The starting design is a 70-residue minibinder whose two helices lie against a mostly helical face of the target, a plasmid stabilization system protein from Salinisphaera sp.

Target sequence: MQAAKLKPYPWKRLWRTFAAGTVVQIEFLRAARAEAREQAAYYQEIEAGLDECFIDELDRILALLSAYPAIGQRIAEDVRRLDLTGFPHAVVYRLEQGRLLILAISHHRRRPGYWRGRLSN

Starting design: NELKEVQKKIIKTFKNILTILKQIGKVEEKIEEGPSEKDEKDLEYLIEVLEKLIPEFNKLVKEFDKLENQ

Computed backbone of the complex, before any changes:
């Protein structure tokens, strides 16, 4: 009767419901992509492997936001932010229908709201 | 503040979920190479952990929504 217990794993269905049913497309503004690249390069110069830690954390935060875009703290009508863990940066993003637009990968020392000029509307 | 602490918990629980999913994948590869009772029990345990983490995560997201709308 042990073979009767080998049903399809319910976790794959739960995971698909958890993640895939609410996933939105992520797009970077050119300036935000440049910020991510520059910050990764900076960490690479400080210590080998630190850039990989930064990118891994950013990727995890983006994966989370693609599934749950409303968990960032609202900082303007349609703009939210979510801090990275272990790095002095935040993802600043705009909630749009069908996509999540990354406005900035903002270092905490930057002037608050410096990214506002990136809103082409 | 309270909103930021809930956000930190959401991120931590999400990272734990990702770790469990990765471990499940590794155990499934072992089972595919040669089924064993130990590996199947390990998989069952990991699935049980995941089934507890997902409701915990959803509860935290609801808590964030509540705090943000106060």
């Amino acid at each position: 009767m042990q073979a009767a217990k080998l049903k399809p794993y319910p976790w794959k269905r739960l995971w698909r419901t958890f993640a895939a049913g609410t996933v939105v497309q992520i797009e970077f503004l050119r300036a935000a992509r440049a910020e991510a690249r520059e910050q990764a390069a900076y960490y690479q110069e400080i210590e080998a492997g630190l850039d990989e830690c930064f990118i891994d954390e950013l990727d995890r935060i983006l994966a989370l936001l693609s599934a749950y875009p409303a968990i960032g703290q609202r900082i303007a009508e349609d703009v939210r932010r979510l801090d990275l863990t272990g790095f002095p940066h935040a993802v600043v993003y705009r909630l749009e229908q069908g996509r999540l637009l990354i406005l900035a990968i903002s270092h905490h020392r930057r002037r608050p709201g410096y990214w506002r000029g990136r809103l082409s509307n | 503040n309270e909103l930021k602490e809930v956000q930190k918990k959401i991120i931590k629980t999400f990272k734990n979920i990702l770790t469990i999913l990765k471990q499940i994948g590794k155990v499934e590869e072992k089972i595919e190479e040669g089924p064993s009772e130990k590996d199947e029990k390990d998989l069952e345990y990991l699935i049980e952990v995941l089934e507890k983490l997902i409701p915990e995560f959803n509860k935290l997201v609801k808590e964030f929504d509540k705090l943000e709308n106060q």

On the binder's first helix, Ile10, Ile11 and Phe14 cover a hydrophobic patch that includes target Ile61, Leu64 and Ile71. On its second, Ile54, Phe57, Val61 and Phe64 run along target Phe18, Tyr68 and Ile71. Salt bridges reach target Glu57, Arg80 and Asp83. All structures and outcomes here are computed, and none has been confirmed by experiment. Each mutant is made from and compared with the working design, meaning the best one so far.

The first mutant is Leu50→Met, on the binder's second helix, where the leucine has no consistent target contact. Predicted binding is about unchanged. Methionine finds no partner either, and new contacts elsewhere, with target Trp11 and Leu14, bring no evident benefit.

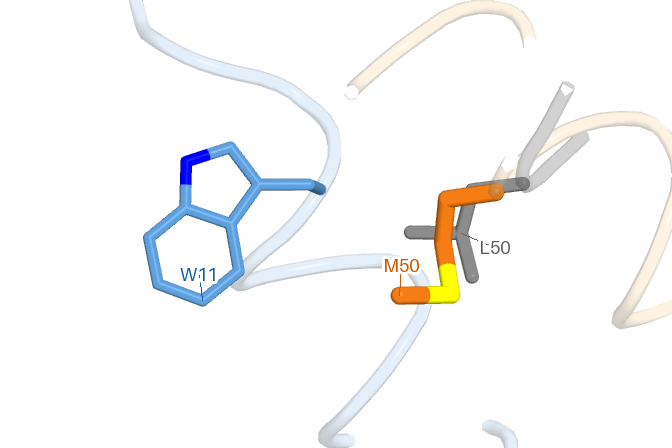
Leu50→Met near target Trp11, with the old side chain gray, the new one orange and target residues blue. Throughout, dashed lines are the polar contacts of just the one model drawn; a bond that most other predictions lack is treated as absent in the text.

Ile17→Val shortens a first-helix residue that rests on target Phe18. The mutation is computed to be neutral. Valine loses that contact, which suggests it contributes little in this pose.

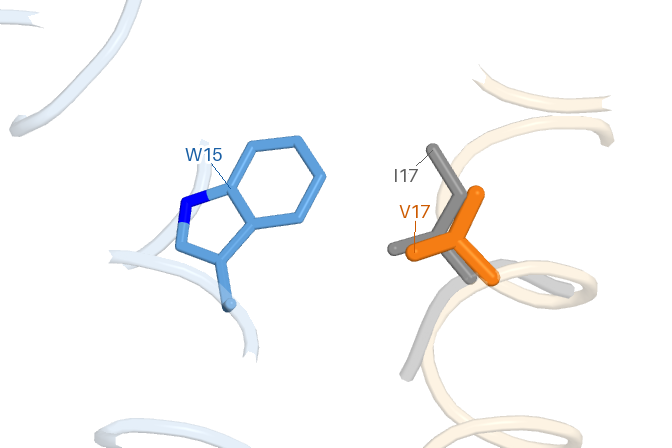
Ile17→Val near target Trp15, with the old binder overlaid on the new pose.

Binder Phe64 sits against target Ile71, and Phe64→Trp enlarges its ring. This mutant is expected to bind about as well as the working design. Tryptophan keeps that contact, reaches target Gly72 and Gln73, and hydrogen bonds to the backbone of target Ala70. There seems to be room for the bulk but no reward for it.

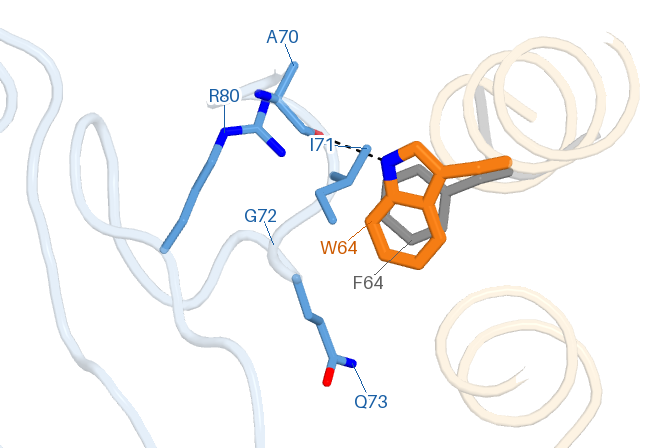
Phe64→Trp with target Ala70, Ile71, Gly72 and Gln73.

Glu28→Leu removes a charge from a first-helix position touching target Tyr9. There is no real predicted change. Leucine makes no lasting contact, while binder Leu21 leaves target Trp11 and binder Lys22 approaches the like-charged target Arg60. The interface apparently tolerates these rearrangements.

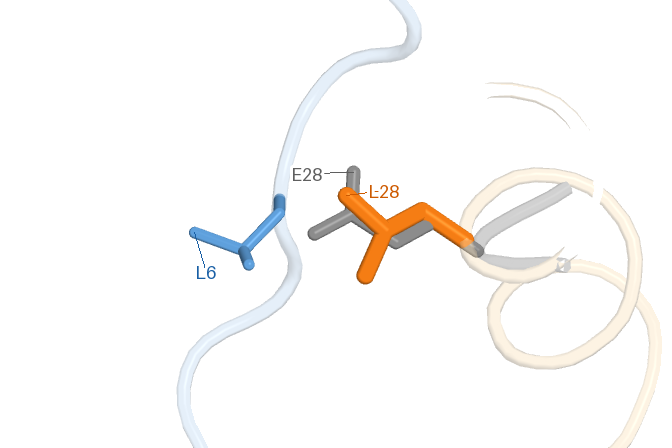
Glu28→Leu near target Leu6, with the old binder overlaid on the new pose.

Ile47→Val trims a second-helix residue that has no regular partner on the target. The result is an equivalent predicted binder. Valine meets target Trp11 while binder Val61 loses target Tyr68, so the changes may offset each other.

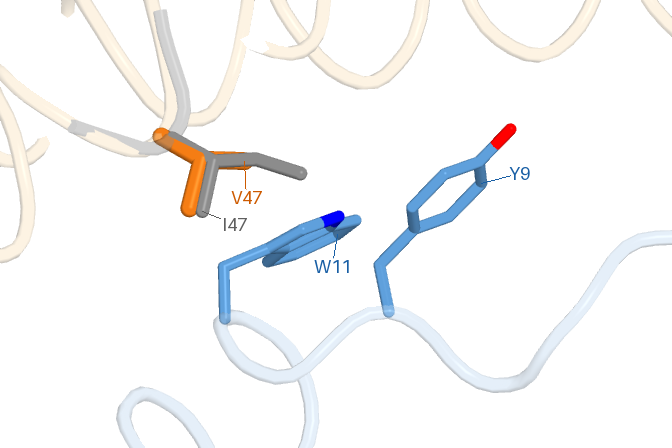
Ile47→Val with target Tyr9 and Trp11.

Ile11→Val alters the first helix where it lies against target Ile61 and Leu82. Computed binding stays level. Valine reaches the same residues, so the smaller side chain seems sufficient in this arrangement.

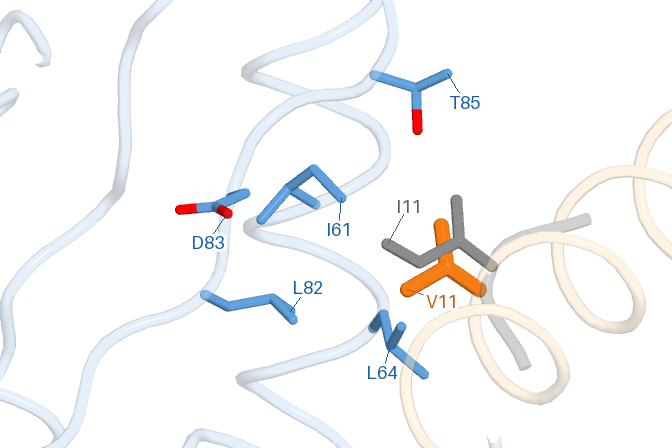
Ile11→Val with target Ile61, Leu64 and Leu82.

Glu28→Ala cuts the binder glutamate beside target Tyr9 down to a methyl group. The predicted effect is negligible. As with leucine, the position loses its contact and binder Leu21 parts from target Trp11. Together, these mutants suggest the starting design does not depend on this glutamate.

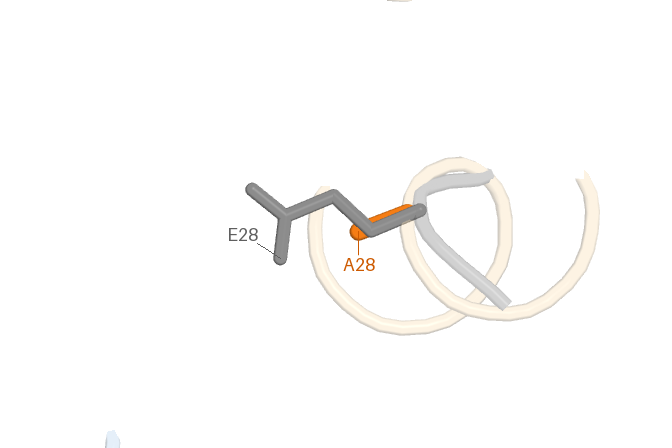
Glu28→Ala, with the old binder overlaid on the new pose.

Ile54→Asp puts a carboxylate where the binder's isoleucine leans on target Phe18. It is computed to be neither favorable nor unfavorable. Aspartate only grazes target Leu14, and binder Val61 loses target Tyr68. Trading hydrophobic packing for a charge often costs something, and the contacts do not explain the tolerance. The starting sequence remains the working design.

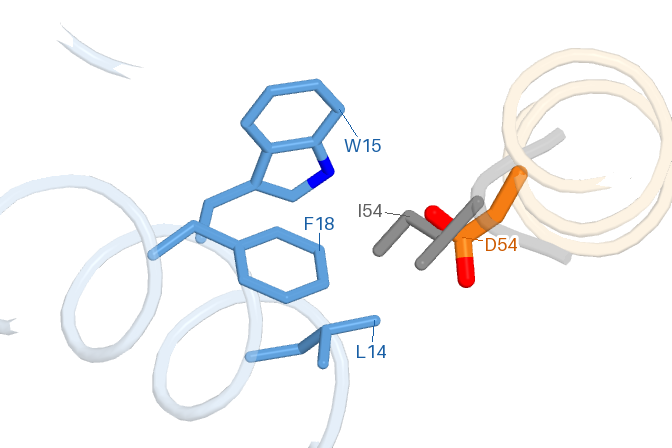
Ile54→Asp with target Leu14, Trp15 and Phe18.

Lys15→Tyr replaces a first-helix lysine that forms a salt bridge with target Glu57 and lies against the positively charged target Arg60. This mutant is expected to be a much stronger binder and becomes the working design. Tyrosine hydrogen bonds to Glu57 and packs against both target residues, although binder Val61 loses target Ile71. The likely advantage is that the ring offers a broad surface to both side chains, keeping a polar link to the acid without repelling the arginine.

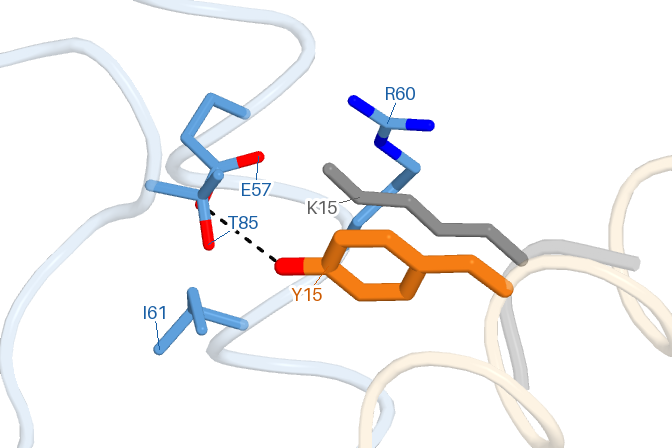
Lys15→Tyr with target Glu57, Arg60 and Ile61.

Gly25→Gln adds a side chain at a first-helix position with no persistent target contact. The mutation is a predicted gain and is carried forward alongside Tyr15. Glutamine rests on target Tyr9. That contact may be responsible, and replacing a flexible glycine may also steady the helix.

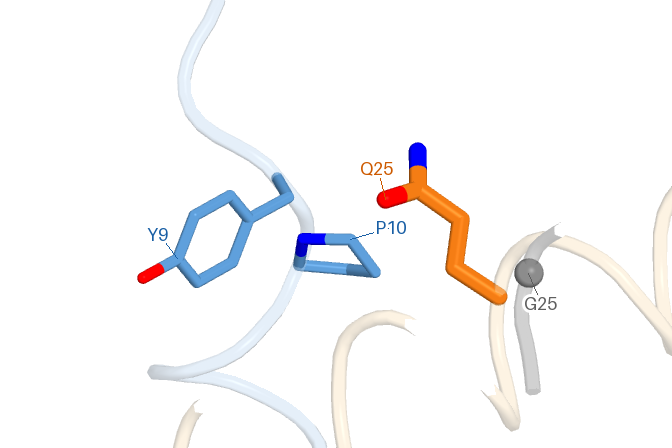
Gly25→Gln with target Tyr9 and Pro10.

In the updated working design, binder Leu21 touches target Trp11 and Leu14, and Leu21→Phe makes it aromatic. The mutant is a poorer predicted binder. Phenylalanine keeps target Trp11 but exchanges Leu14 for Trp15, while binder Ile17 picks up target Phe18. Leucine's shape probably suits this spot better than a rigid ring does.

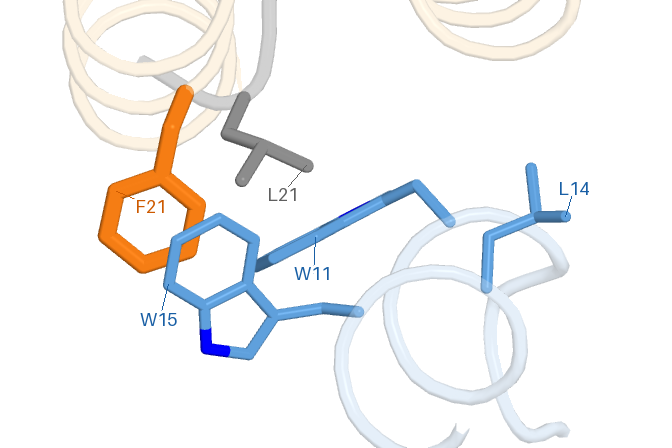
Leu21→Phe with target Trp11, Leu14 and Trp15.

Glu29→Asp shortens a first-helix acid that does not engage the target. It is computed to be unfavorable. Aspartate makes no regular contact either, so the interface offers no explanation, though its lower helix propensity could matter.

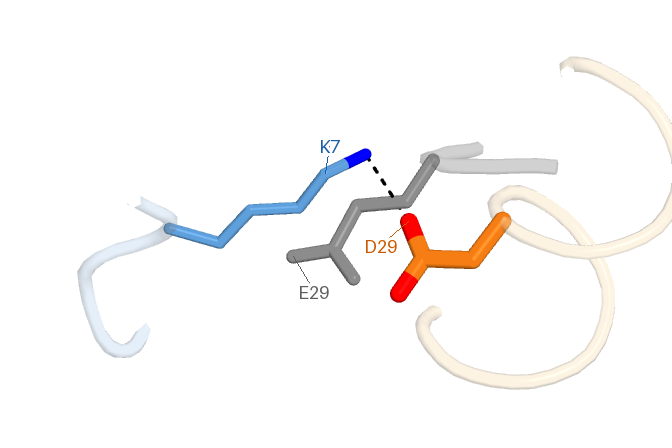
Glu29→Asp near target Lys7.

Ile11→Val comes up again, with the binder's isoleucine now resting on target Leu64. This time the mutant is expected to be a weaker binder. Valine settles against target Ile61, Leu82 and Thr85, and the binder shifts, losing the packing of its Gln7 on target Ile71 and its Phe14 on target Ala67. The longer side chain may help hold the current pose, so a mutation that is neutral in one background need not be neutral in another.

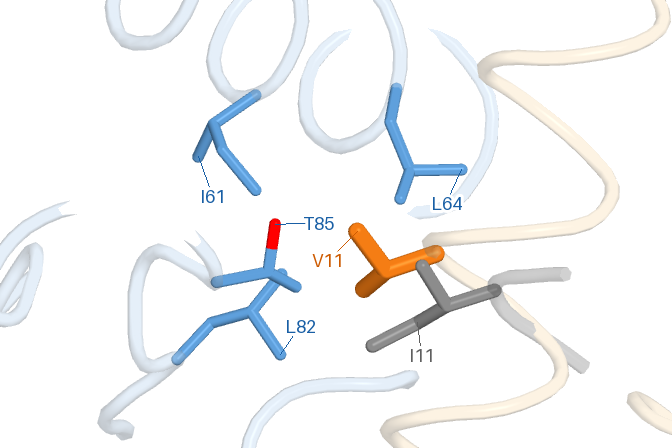
Ile11→Val with target Ile61, Leu64, Leu82 and Thr85.

Leu50→Thr places a small polar residue where the binder's leucine now contacts target Phe18. The outcome is a predicted loss. Threonine touches target Leu14 instead, and as the binder moves, its Phe14 leaves target Trp15 and Ala67. Threonine is probably too short and polar to stand in for leucine against the aromatic ring.

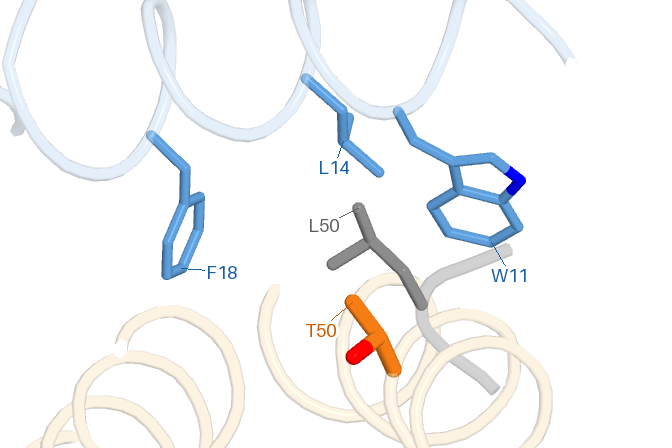
Leu50→Thr with target Trp11, Leu14 and Phe18.

Tyr15→Asp swaps in an acid for the binder ring that lies across target Glu57 and Arg60 and hydrogen bonds to the former. It is computed to be strongly unfavorable. Aspartate forms a salt bridge with target Arg60 but gives up Glu57, and binder Leu18 and Phe57 lose their packing on target Arg60 and Leu64, respectively. Matching the arginine's charge apparently cannot replace what the tyrosine provides.

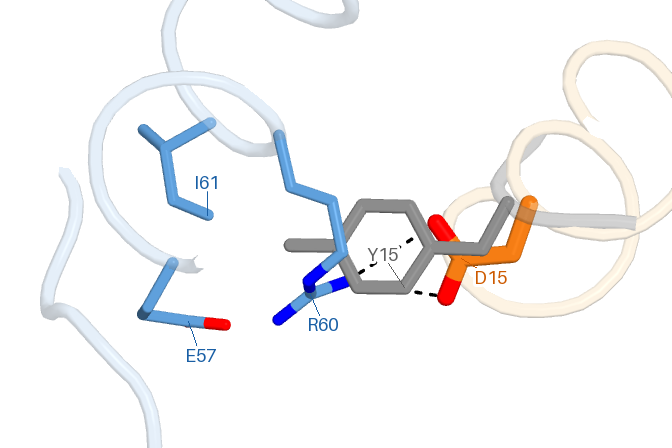
Tyr15→Asp with target Glu57, Arg60 and Ile61.

Phe64→Met puts a flexible chain in place of a binder ring that now touches target Tyr68 and Ile71. The mutant is expected to bind more weakly. Methionine retains only Ile71, and the pose changes, drawing binder Phe14 off target Trp15 and Ala67. A broad ring may be needed to brace this end, which would fit the earlier tolerance of tryptophan.

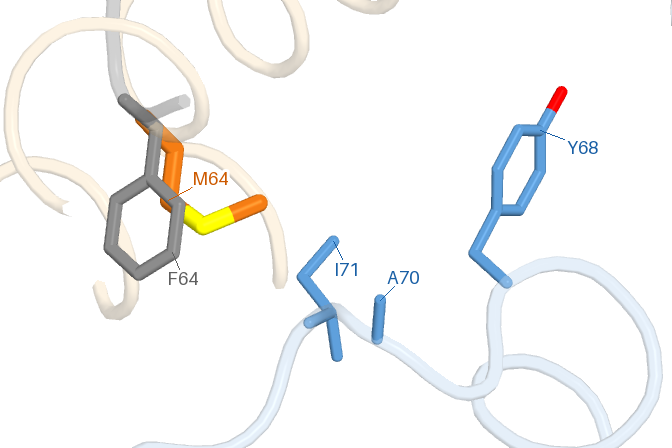
Phe64→Met with target Tyr68, Ala70 and Ile71.

Lys4→Thr changes a binder residue that pairs with target Asp83 in the starting design but has no stable partner now. The result is a poorer predicted binder. Threonine is also unpartnered, yet the binder shifts, and its Gln7 and Phe14 lose packing. Local contacts do not account for this.

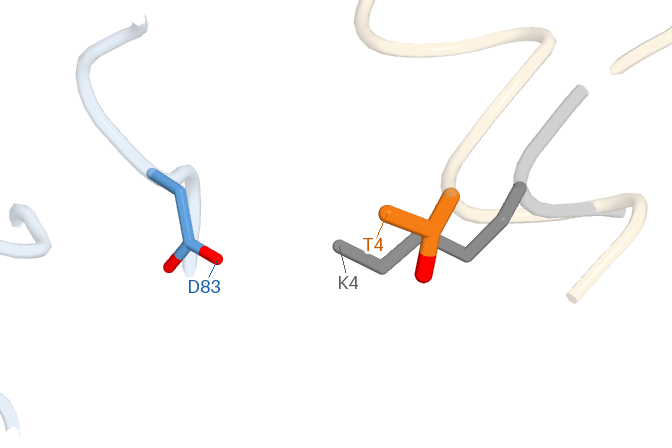
Lys4→Thr near target Asp83.

Leu50→Tyr brings a larger side chain to the binder position facing target Phe18. This is computed to be unfavorable. Tyrosine turns to target Leu14, packing against it and hydrogen bonding to its backbone, while binder Ile17 loses target Trp15. As with threonine, leaving Phe18 is a plausible cause. The neutral methionine mutant comes from a background with no such contact to lose.

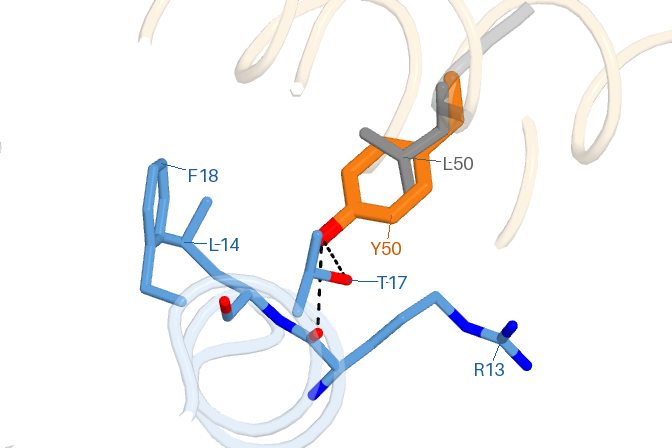
Leu50→Tyr with target Arg13, Leu14, Thr17 and Phe18.

Tyr15→Gln substitutes a neutral amide for the binder ring spanning target Glu57 and Arg60. A large predicted loss follows. Glutamine touches Arg60 but not Glu57, and the binder slides into another pose. Since glutamine is also uncharged and able to hydrogen bond, tyrosine's advantage probably depends on its ring and reach, beyond simply removing the lysine's charge.

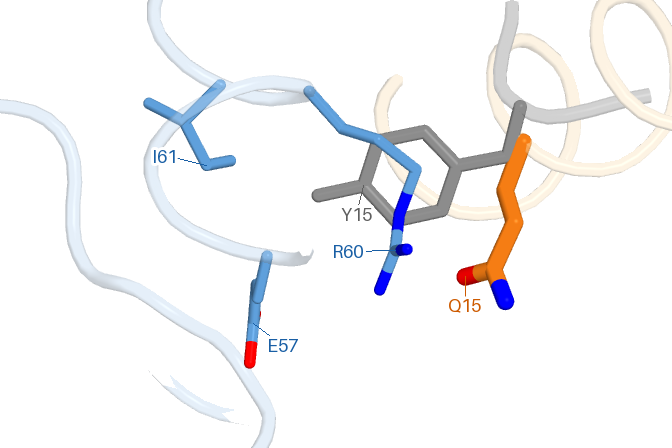
Tyr15→Gln with target Glu57, Arg60 and Ile61.

The best design overall carries Lys15→Tyr and Gly25→Gln. It is expected to be a much stronger binder than the start, and its interface is predicted with confidence.

Final design: NELKEVQKKIIKTFYNILTILKQIQKVEEKIEEGPSEKDEKDLEYLIEVLEKLIPEFNKLVKEFDKLENQ

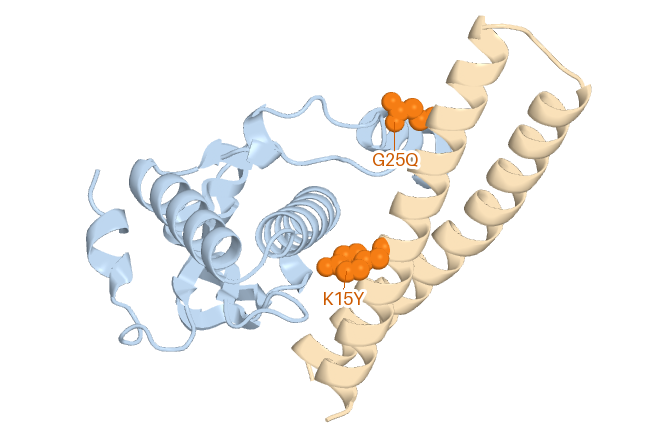
The final complex, with the target pale blue, the binder pale orange, and binder Tyr15 and Gln25 as orange spheres.

Against this target, the predictions most clearly favor tyrosine at binder position 15, where it engages target Glu57 and Arg60 together. Lysine, aspartate and glutamine are all far poorer there. They also favor glutamine over glycine at binder position 25, beside target Tyr9.

The rest of the modelled interface is largely hydrophobic, with binder Phe14 nestled among target Trp11, Trp15, Ala63, Leu64 and Ala67, although no mutant tests it directly. The favored supporting residues on the binder are Ile11 against target Leu64, Leu21 against target Trp11 and Leu14, Leu50 against target Phe18, and an aromatic ring at position 64 against target Tyr68 and Ile71.

In this background, the predictions argue against shortening binder Ile11, putting the tested rings at positions 21 or 50, using threonine at 50, or removing the ring at 64. They also favor keeping binder Lys4 and Glu29, even though neither holds a target contact. A new hydrogen bond or salt bridge is not enough reason to accept a mutation, particularly when it comes at the expense of existing packing.